A tyrosine on one of the target's helices lies where the antibody's heavy and light chains meet, touched by loops from both. The target is a DUF1127 domain-containing protein from Rhodobacterales, and the binder is an antibody Fv.

Target sequence: MAYATDLRSGHHGLISDRVHAVMANFRKAREQRKAYRQTYDELTDLSPRELDDLGICSGQIPFIAREAANLVK

Starting design: VH: QITLKESGPTLVKPTQTLTLTCTVSGFSLTSDDVNWIRQPPGKALEWLGVIYNNDKKSYNAAFMSRLTITKDNSKNQVVLTMNNMDPVDTATYYCARTDAKAAGMYFDYWGQGTLVTVSS VL: DIQMTQSPSSLSASVGDRVTITCKASQDILFFLAWYQQKPGKAPKLLIYDADTRATGVPDRFSGSGYGTDFTFTISSLQPEDIATYFCQQYYDKQSTFGQGTKLEIK

In silico complex, binder last:
Amino acid sequence: MAYATDLRSGHHGLISDRVHAVMANFRKAREQRKAYRQTYDELTDLSPRELDDLGICSGQIPFIAREAANLVK
Amino acid sequence: QITLKESGPTLVKPTQTLTLTCTVSGFSLTSDDVNWIRQPPGKALEWLGVIYNNDKKSYNAAFMSRLTITKDNSKNQVVLTMNNMDPVDTATYYCARTDAKAAGMYFDYWGQGTLVTVSS
Amino acid sequence: DIQMTQSPSSLSASVGDRVTITCKASQDILFFLAWYQQKPGKAPKLLIYDADTRATGVPDRFSGSGYGTDFTFTISSLQPEDIATYFCQQYYDKQSTFGQGTKLEIK
């Protein structure tokens, strides 16, 4: 059982987990921004008829793109 | 080169209807969105509504019953109509552009604003 | 409505100082936050959008950071022309809202 006996000298695992979590948060934020932008651009490239066929008005596009960003893990 | 300019009356009596015109240049109303925002003296900005490049509209719920936003793409004009004005509606009124390609509802170009005073 | 709480409400600093202003959102708004400068009698000017991206033509001394609910705006070296009120805007939902502003003065 190395974890409990390593608390003083073995904080390496906890520090590594914190660094990993911070890096994951930066990656997530970047990927969310990318997903938002990509989805927004794809929807704004659609014609009015194509948007209407999907049941989307232009005012919904930012919120659909936001939802795509919220799906990023 | 992108400009927006508000015009209309600067004094309105209580209960009257305010009509303001935003004249735009340097972009097409079929490409980008125009917002109306107001700022009461010494207070925070309040977003009033937007008319999108495809003519759809969205209004702030607090003002929705009194607001109409329309536009004439060929005249480069966006019109705000606000009914039943009250002294608390005294503010500087701005129109501002949202770039539809920027993928966000922030305001990159603003008109100079026009102060509308509502008093007897 | 998503409320934006700015702090401080006012501050006074010397030319060359580093200035920091914060906005706190009442809920997670991801990165959908902009910062504006408004000089007396003038329309707001966009400085920062998407939390950390400078608008075209904005000097490097202006920066933004943050994600989620806590956002920071920084002027790295205050200049005399930076006297203004600064405020944030969230555009996460349709009901876009603004902070009450921070009035910045030069000592």
């Amino acid at each position: 059982m190395a974890y409990a006996t390593d608390l003083r000298s073995g904080h390496h695992g906890l520090i590594s987990d914190r660094v990993h979590a911070v890096m994951a948060n930066f990656r997530k934020a970047r990927e969310q921004r990318k997903a938002y932008r990509q989805t927004y651009d794809e929807l704004t490239d659609l014609s009015p008829r194509e948007l209407d066929d999907l049941g989307i008005c232009s005012g919904q596009i930012p919120f659909i793109a936001r939802e795509a960003a919220n799906l990023v893990k | 080169q992108i400009t927006l300019k508000e015009s209309g009356p600067t004094l309105v009596k209580p209960t009257q209807t305010l009509t303001l015109t935003c004249t735009v240049s340097g972009f097409s109303l079929t490409s980008d969105d125009v917002n109306w925002i107001r700022q009461p003296p010494g207070k925070a900005l309040e977003w009033l509504g937007v008319i999108y490049n495809n003519d759809k509209k969205s209004y702030n719920a607090a003002f929705m019953s009194r607001l109409t936003i329309t536009k004439d793409n060929s005249k480069n004009q966006v019109v705000l109509t606000m009914n039943n004005m009250d002294p608390v509606d005294t503010a500087t009124y701005y129109c501002a552009r949202t770039d539809a390609k920027a993928a966000g509802m922030y305001f990159d170009y603003w008109g100079q604003g026009t102060l509308v005073t509502v008093s007897s | 409505d998503i409320q934006m709480t700015q702090s401080p409400s006012s501050l006074s600093a010397s030319v060359g100082d580093r200035v920091t202003i914060t906005c706190k959102a009442s809920q997670d708004i991801l990165f959908f936050l902009a910062w504006y400068q408004q000089k007396p009698g003038k329309a707001p000017k966009l400085l920062i959008y998407d939390a950390d991206t400078r608008a075209t033509g904005v000097p490097d001394r202006f920066s933004g950071s943050g994600y989620g609910t806590d956002f920071t705006f920084t002027i790295s070296s205050l200049q005399p022309e930076d006297i203004a009120t600064y405020f944030c805007q969230q555009y996460y939902d349709k009901q876009s809202t603004f902070g009450q502003g921070t009035k910045l003065e030069i000592k």

That tyrosine is Tyr36, with Arg33, Arg37 and Tyr40 nearby and Phe63, Arg66 and Asn70 further along the sequence. Antibody residues carry H: or L:, target residues have no prefix, and numbering is sequential along each chain. Every structure and binding outcome here is computed, not measured. The baseline is the best design so far, initially the starting one.

## H:Tyr52Thr

Is the H:Tyr52Thr design predicted to bind more strongly than the baseline, or more weakly? More weakly. In CDR-H2, the tyrosine rests against Gly59. Glycine leaves its backbone open to a broad ring, and threonine is probably too short to cover it.

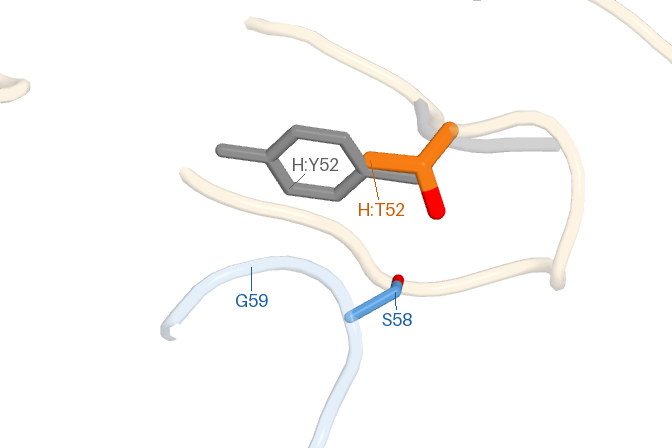
H:Tyr52Thr is overlaid on the baseline pose, with the old side chain gray, the new one orange, and target residues Ser58 and Gly59 blue. Dashes in these pictures mark polar contacts in a single prediction; the description keeps to bonds found in a majority of the models.

## L:Phe31Tyr

If only L:Phe31Tyr is introduced, how does affinity compare? It is predicted to fall. This CDR-L1 phenylalanine lies against Arg33 and Tyr36. The tyrosine cannot be placed reliably, but its hydroxyl may be hard to accommodate there.

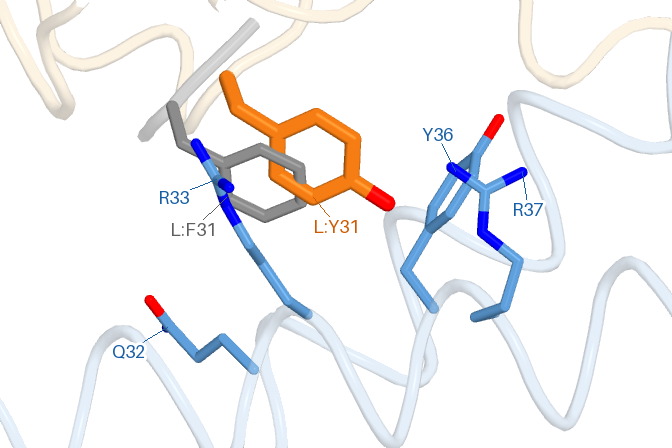
L:Phe31Tyr is shown with Gln32, Arg33, Tyr36 and Arg37.

## L:Phe31Leu

Does L:Phe31Leu improve, impair or maintain binding? The prediction is that it impairs it. Leucine remains hydrophobic but lacks a flat face for Arg33 and Tyr36, suggesting that shape matters as well as oiliness.

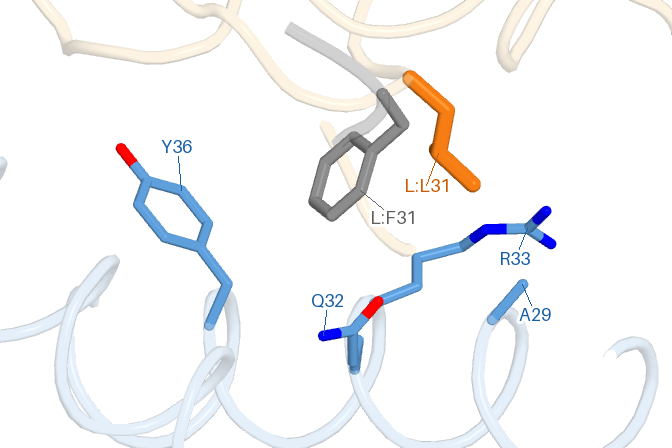
L:Phe31Leu appears beside Ala29, Gln32, Arg33 and Tyr36.

## L:Asp93Ile

Is L:Asp93Ile worth pursuing? No, modelled binding is worse. The CDR-L3 aspartate only grazes Phe63 and Arg66, so direct contacts explain little. Its negative charge may still be useful near the arginine.

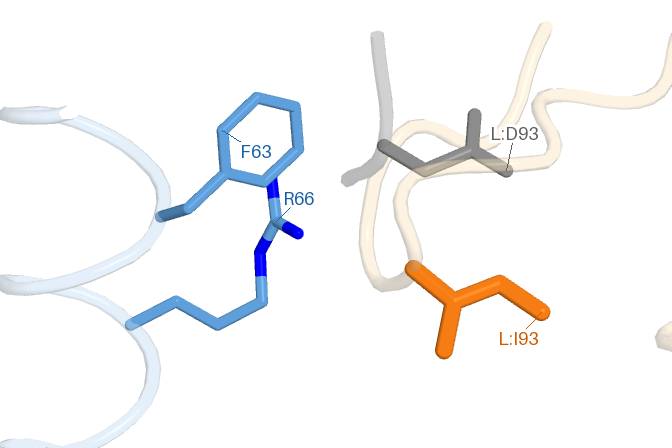
L:Asp93Ile is drawn with Phe63 and Arg66.

## L:Leu30Asn

Does L:Leu30Asn make a stronger binder or a weaker one? A weaker one, by prediction. This CDR-L1 leucine merely brushes Gln32, Ala69 and Asn70, which leaves the loss without a clear explanation.

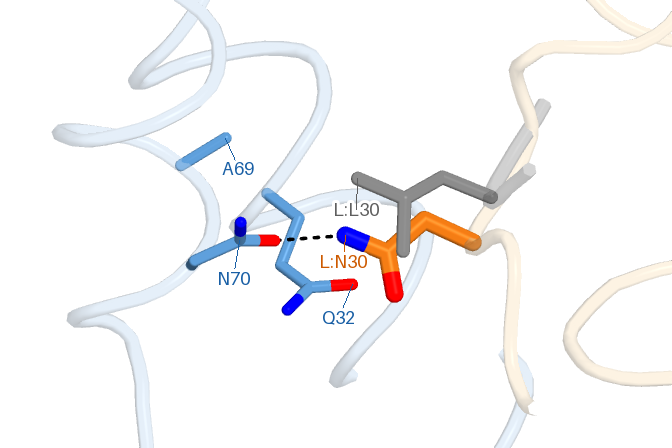
L:Leu30Asn is shown near Gln32, Ala69 and Asn70.

## H:Ala102Asp

Imagine the baseline with just H:Ala102Asp: what happens to affinity? It is expected to stay roughly unchanged. The CDR-H3 alanine has no consistent contact with the target, which may be why a charge is tolerated. The baseline keeps alanine.

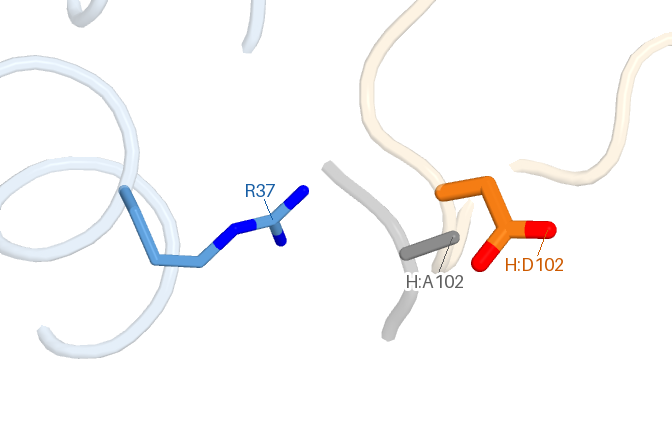
H:Ala102Asp appears with Arg37.

## L:Phe31Val

Would L:Phe31Val help binding, harm it or leave it alone? Computed binding suffers. Valine is short and branches close to the backbone, so it probably cannot span Arg33 and Tyr36 as the ring does.

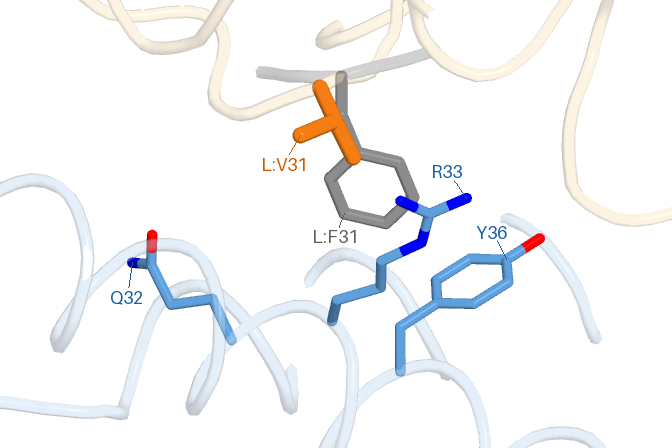
L:Phe31Val is drawn beside Gln32, Arg33 and Tyr36.

## H:Tyr52Met

Is there a case for keeping H:Tyr52Met? No, it is predicted to bind worse. Methionine reaches further than threonine, yet a flexible chain also seems a poor replacement for a rigid ring over Gly59.

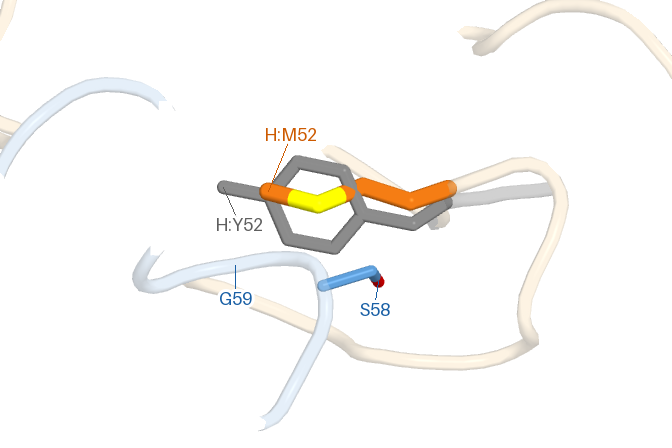
H:Tyr52Met is overlaid on the baseline pose beside Ser58 and Gly59.

## L:Tyr92Val

Which describes the L:Tyr92Val design, stronger or weaker? Weaker, as modelled. The CDR-L3 tyrosine lies against Arg66, shares a backbone hydrogen bond with it, and hydrogen-bonds to Asn70. Valine could preserve a backbone bond but probably gives up the rest.

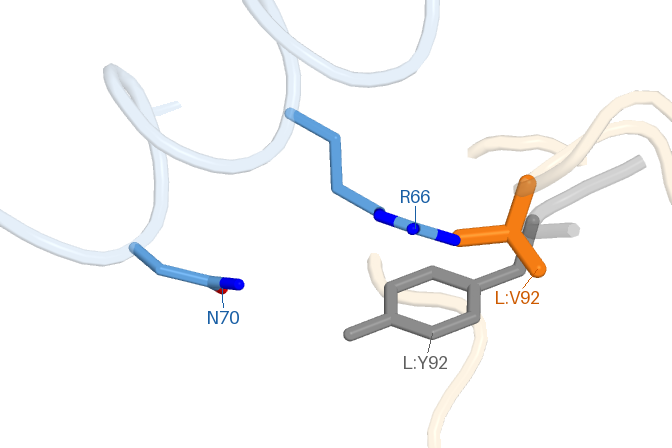
L:Tyr92Val is shown with Arg66 and Asn70.

## L:Phe32Tyr

With L:Phe32Tyr as the sole difference, where does affinity go? Predicted affinity goes down. This CDR-L1 ring touches both Tyr36 and Arg66, and there may be too little room for an added hydroxyl.

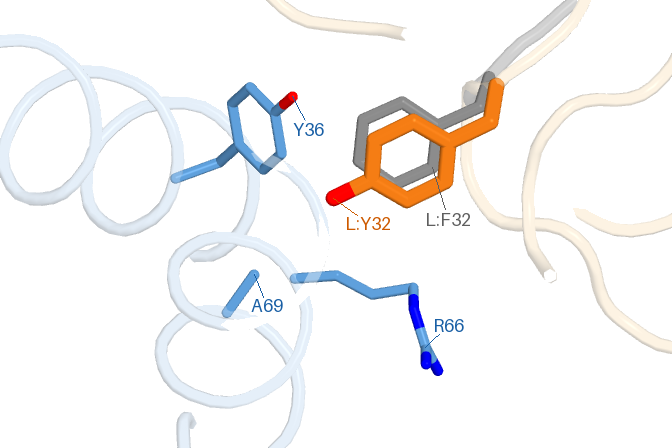
L:Phe32Tyr appears among Tyr36, Arg66 and Ala69.

## L:Lys94Val

Should we expect L:Lys94Val to improve, impair or maintain binding? It is predicted to maintain it. The CDR-L3 lysine leans on Phe63. Valine may offer similar nonpolar contact, though its placement is uncertain, and lysine stays.

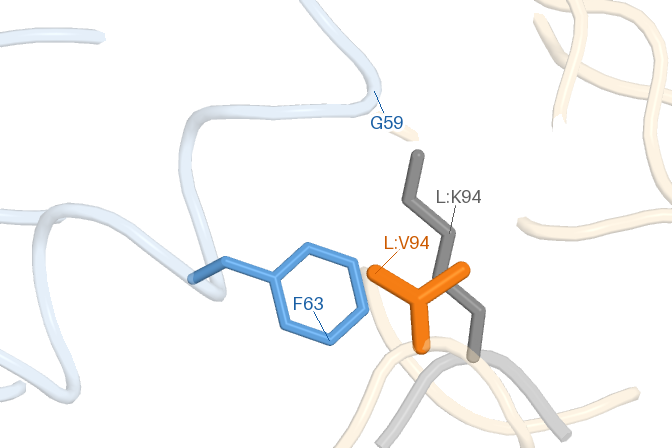
L:Lys94Val is drawn with Gly59 and Phe63.

## H:Ala100Ile

Does H:Ala100Ile deserve a place in the design? Yes, predicted binding is far better, and this becomes the baseline. Both residues at this CDR-H3 position form a backbone hydrogen bond with Tyr40, so the contacts do not explain the gain. The larger, branched isoleucine might steady the loop or fill spare space.

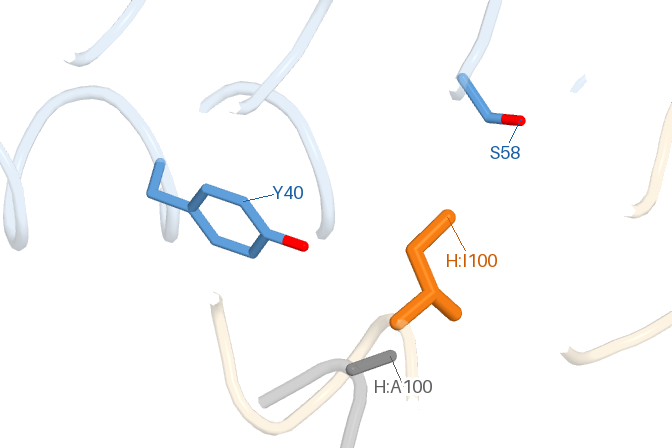
H:Ala100Ile is shown beside Tyr40 and Ser58.

## L:Tyr92Asn

Against this new baseline, is L:Tyr92Asn stronger or weaker? Far weaker, in the prediction. Asparagine can form hydrogen bonds, but it probably cannot both cover Arg66 and reach Asn70. Together with valine, it suggests that tyrosine's size matters.

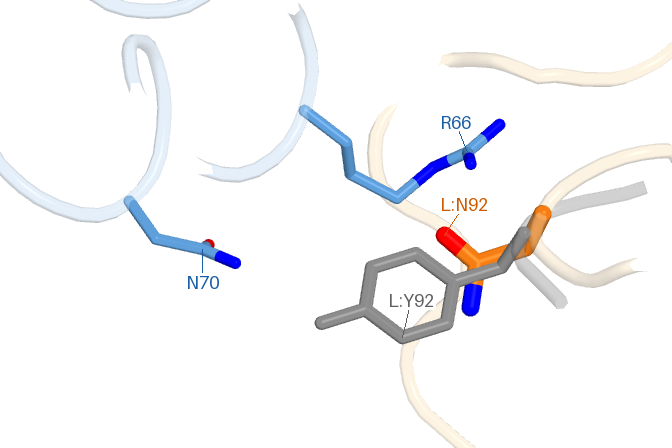
L:Tyr92Asn appears with Arg66 and Asn70.

## L:Phe31Ser

Suppose the only substitution is L:Phe31Ser: how does affinity compare? Computed affinity is much lower. Small, polar serine offers Arg33 and Tyr36 little surface. As with tyrosine, leucine and valine, the result points toward a plain aromatic ring.

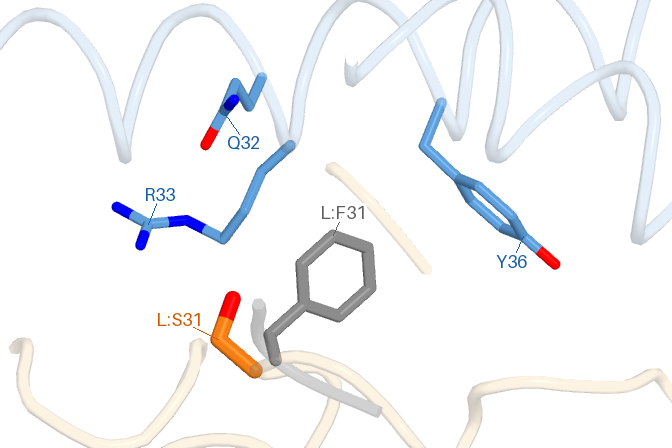
L:Phe31Ser is drawn near Gln32, Arg33 and Tyr36.

## L:Phe32Trp

Will L:Phe32Trp raise, lower or preserve affinity? It is expected to lower it sharply. No dependable arrangement emerges for tryptophan, but its double ring plausibly crowds the space that phenylalanine occupies by Tyr36 and Arg66.

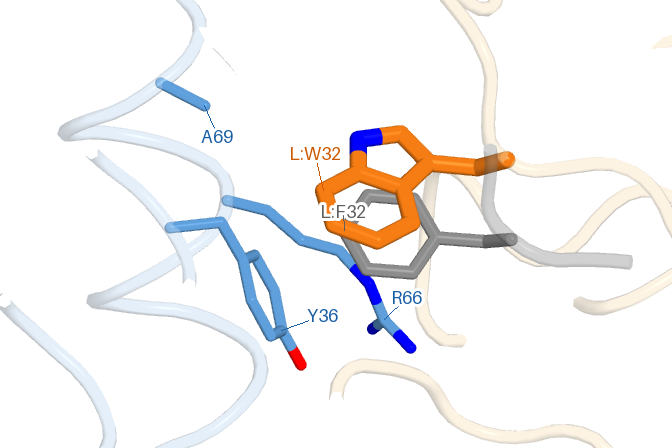
L:Phe32Trp is shown with Tyr36, Arg66 and Ala69.

## H:Ala103Arg

Is H:Ala103Arg worth taking further? Yes, it is predicted to bind better, and it joins H:Ala100Ile in the baseline. The CDR-H3 alanine has a backbone hydrogen bond with Tyr36 and rests on Tyr40. Arginine keeps both, extends along Arg37 and Asp41, and forms a salt bridge with Asp41. These additions apparently outweigh the nearby positive charge of Arg37.

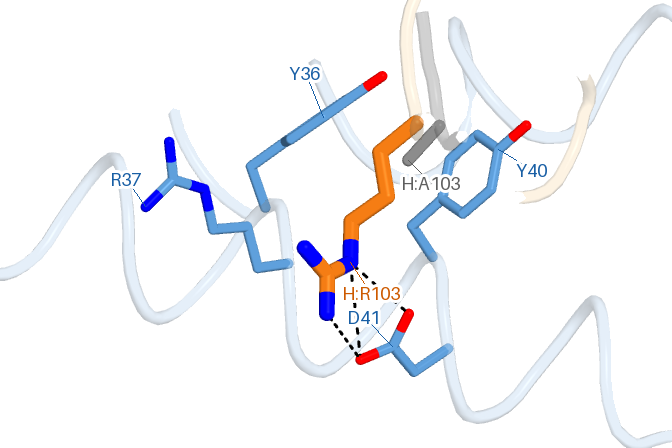
H:Ala103Arg appears beside Tyr36, Arg37, Tyr40 and Asp41.

## L:Phe32Leu

Is the L:Phe32Leu design a stronger binder than the baseline, or a weaker one? Stronger, by prediction, and the substitution is kept. Leucine holds on to Tyr36 but gives up phenylalanine's contact with Arg66. Elsewhere, L:Asp93 gains a salt bridge with Arg66 and H:Ala102 a backbone hydrogen bond with Tyr40, while H:Arg103 loses its packing against Asp41 but retains the salt bridge. A smaller side chain may let the surfaces settle together, which fits the losses with tyrosine and tryptophan.

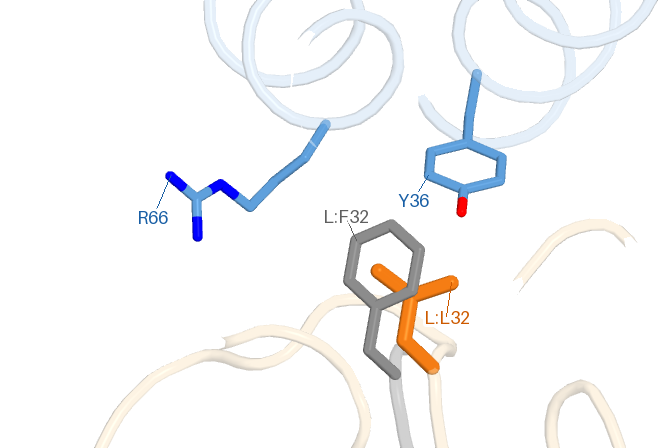
L:Phe32Leu is drawn with Tyr36 and Arg66.

## What does this target want?

The best design combines H:Ala100Ile/H:Ala103Arg/L:Phe32Leu. It is predicted to bind far better than the start, with moderate confidence in the modelled interface.

Final design: VH: QITLKESGPTLVKPTQTLTLTCTVSGFSLTSDDVNWIRQPPGKALEWLGVIYNNDKKSYNAAFMSRLTITKDNSKNQVVLTMNNMDPVDTATYYCARTDIKARGMYFDYWGQGTLVTVSS VL: DIQMTQSPSSLSASVGDRVTITCKASQDILFLLAWYQQKPGKAPKLLIYDADTRATGVPDRFSGSGYGTDFTFTISSLQPEDIATYFCQQYYDKQSTFGQGTKLEIK

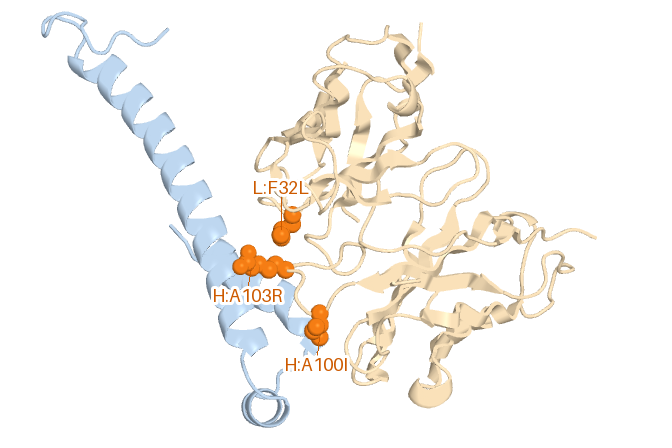
The whole final complex shows the target in pale blue, the binder in pale orange, and the side chains that differ from the start as orange spheres.

The predictions favor aromatic rings at L:Phe31 against Arg33 and Tyr36, at L:Tyr92 against Arg66 and Asn70, and at H:Tyr52 over Gly59. They prefer the compact, hydrophobic L:Leu32 beside Tyr36 and the long, positive H:Arg103 reaching Asp41. H:Ile100 brings the largest predicted gain, although it has no steady target contact in the final model.

Acidic residues meet the target's arginines: L:Asp50 pairs with Arg37, L:Asp52 with Arg33, and L:Asp93 with Arg66. Only the last was varied. Also untested are the framework residue L:Tyr67, against Ala29 and Gln32, and H:Met105, against Phe63.

The predictions tolerate aspartate in place of H:Ala102 and valine in place of L:Lys94, at least in the starting design. They argue against trading the favored rings for nonaromatic side chains, adding a hydroxyl to L:Phe31, putting bulky rings in place of L:Leu32, or exchanging L:Asp93 for isoleucine or L:Leu30 for asparagine.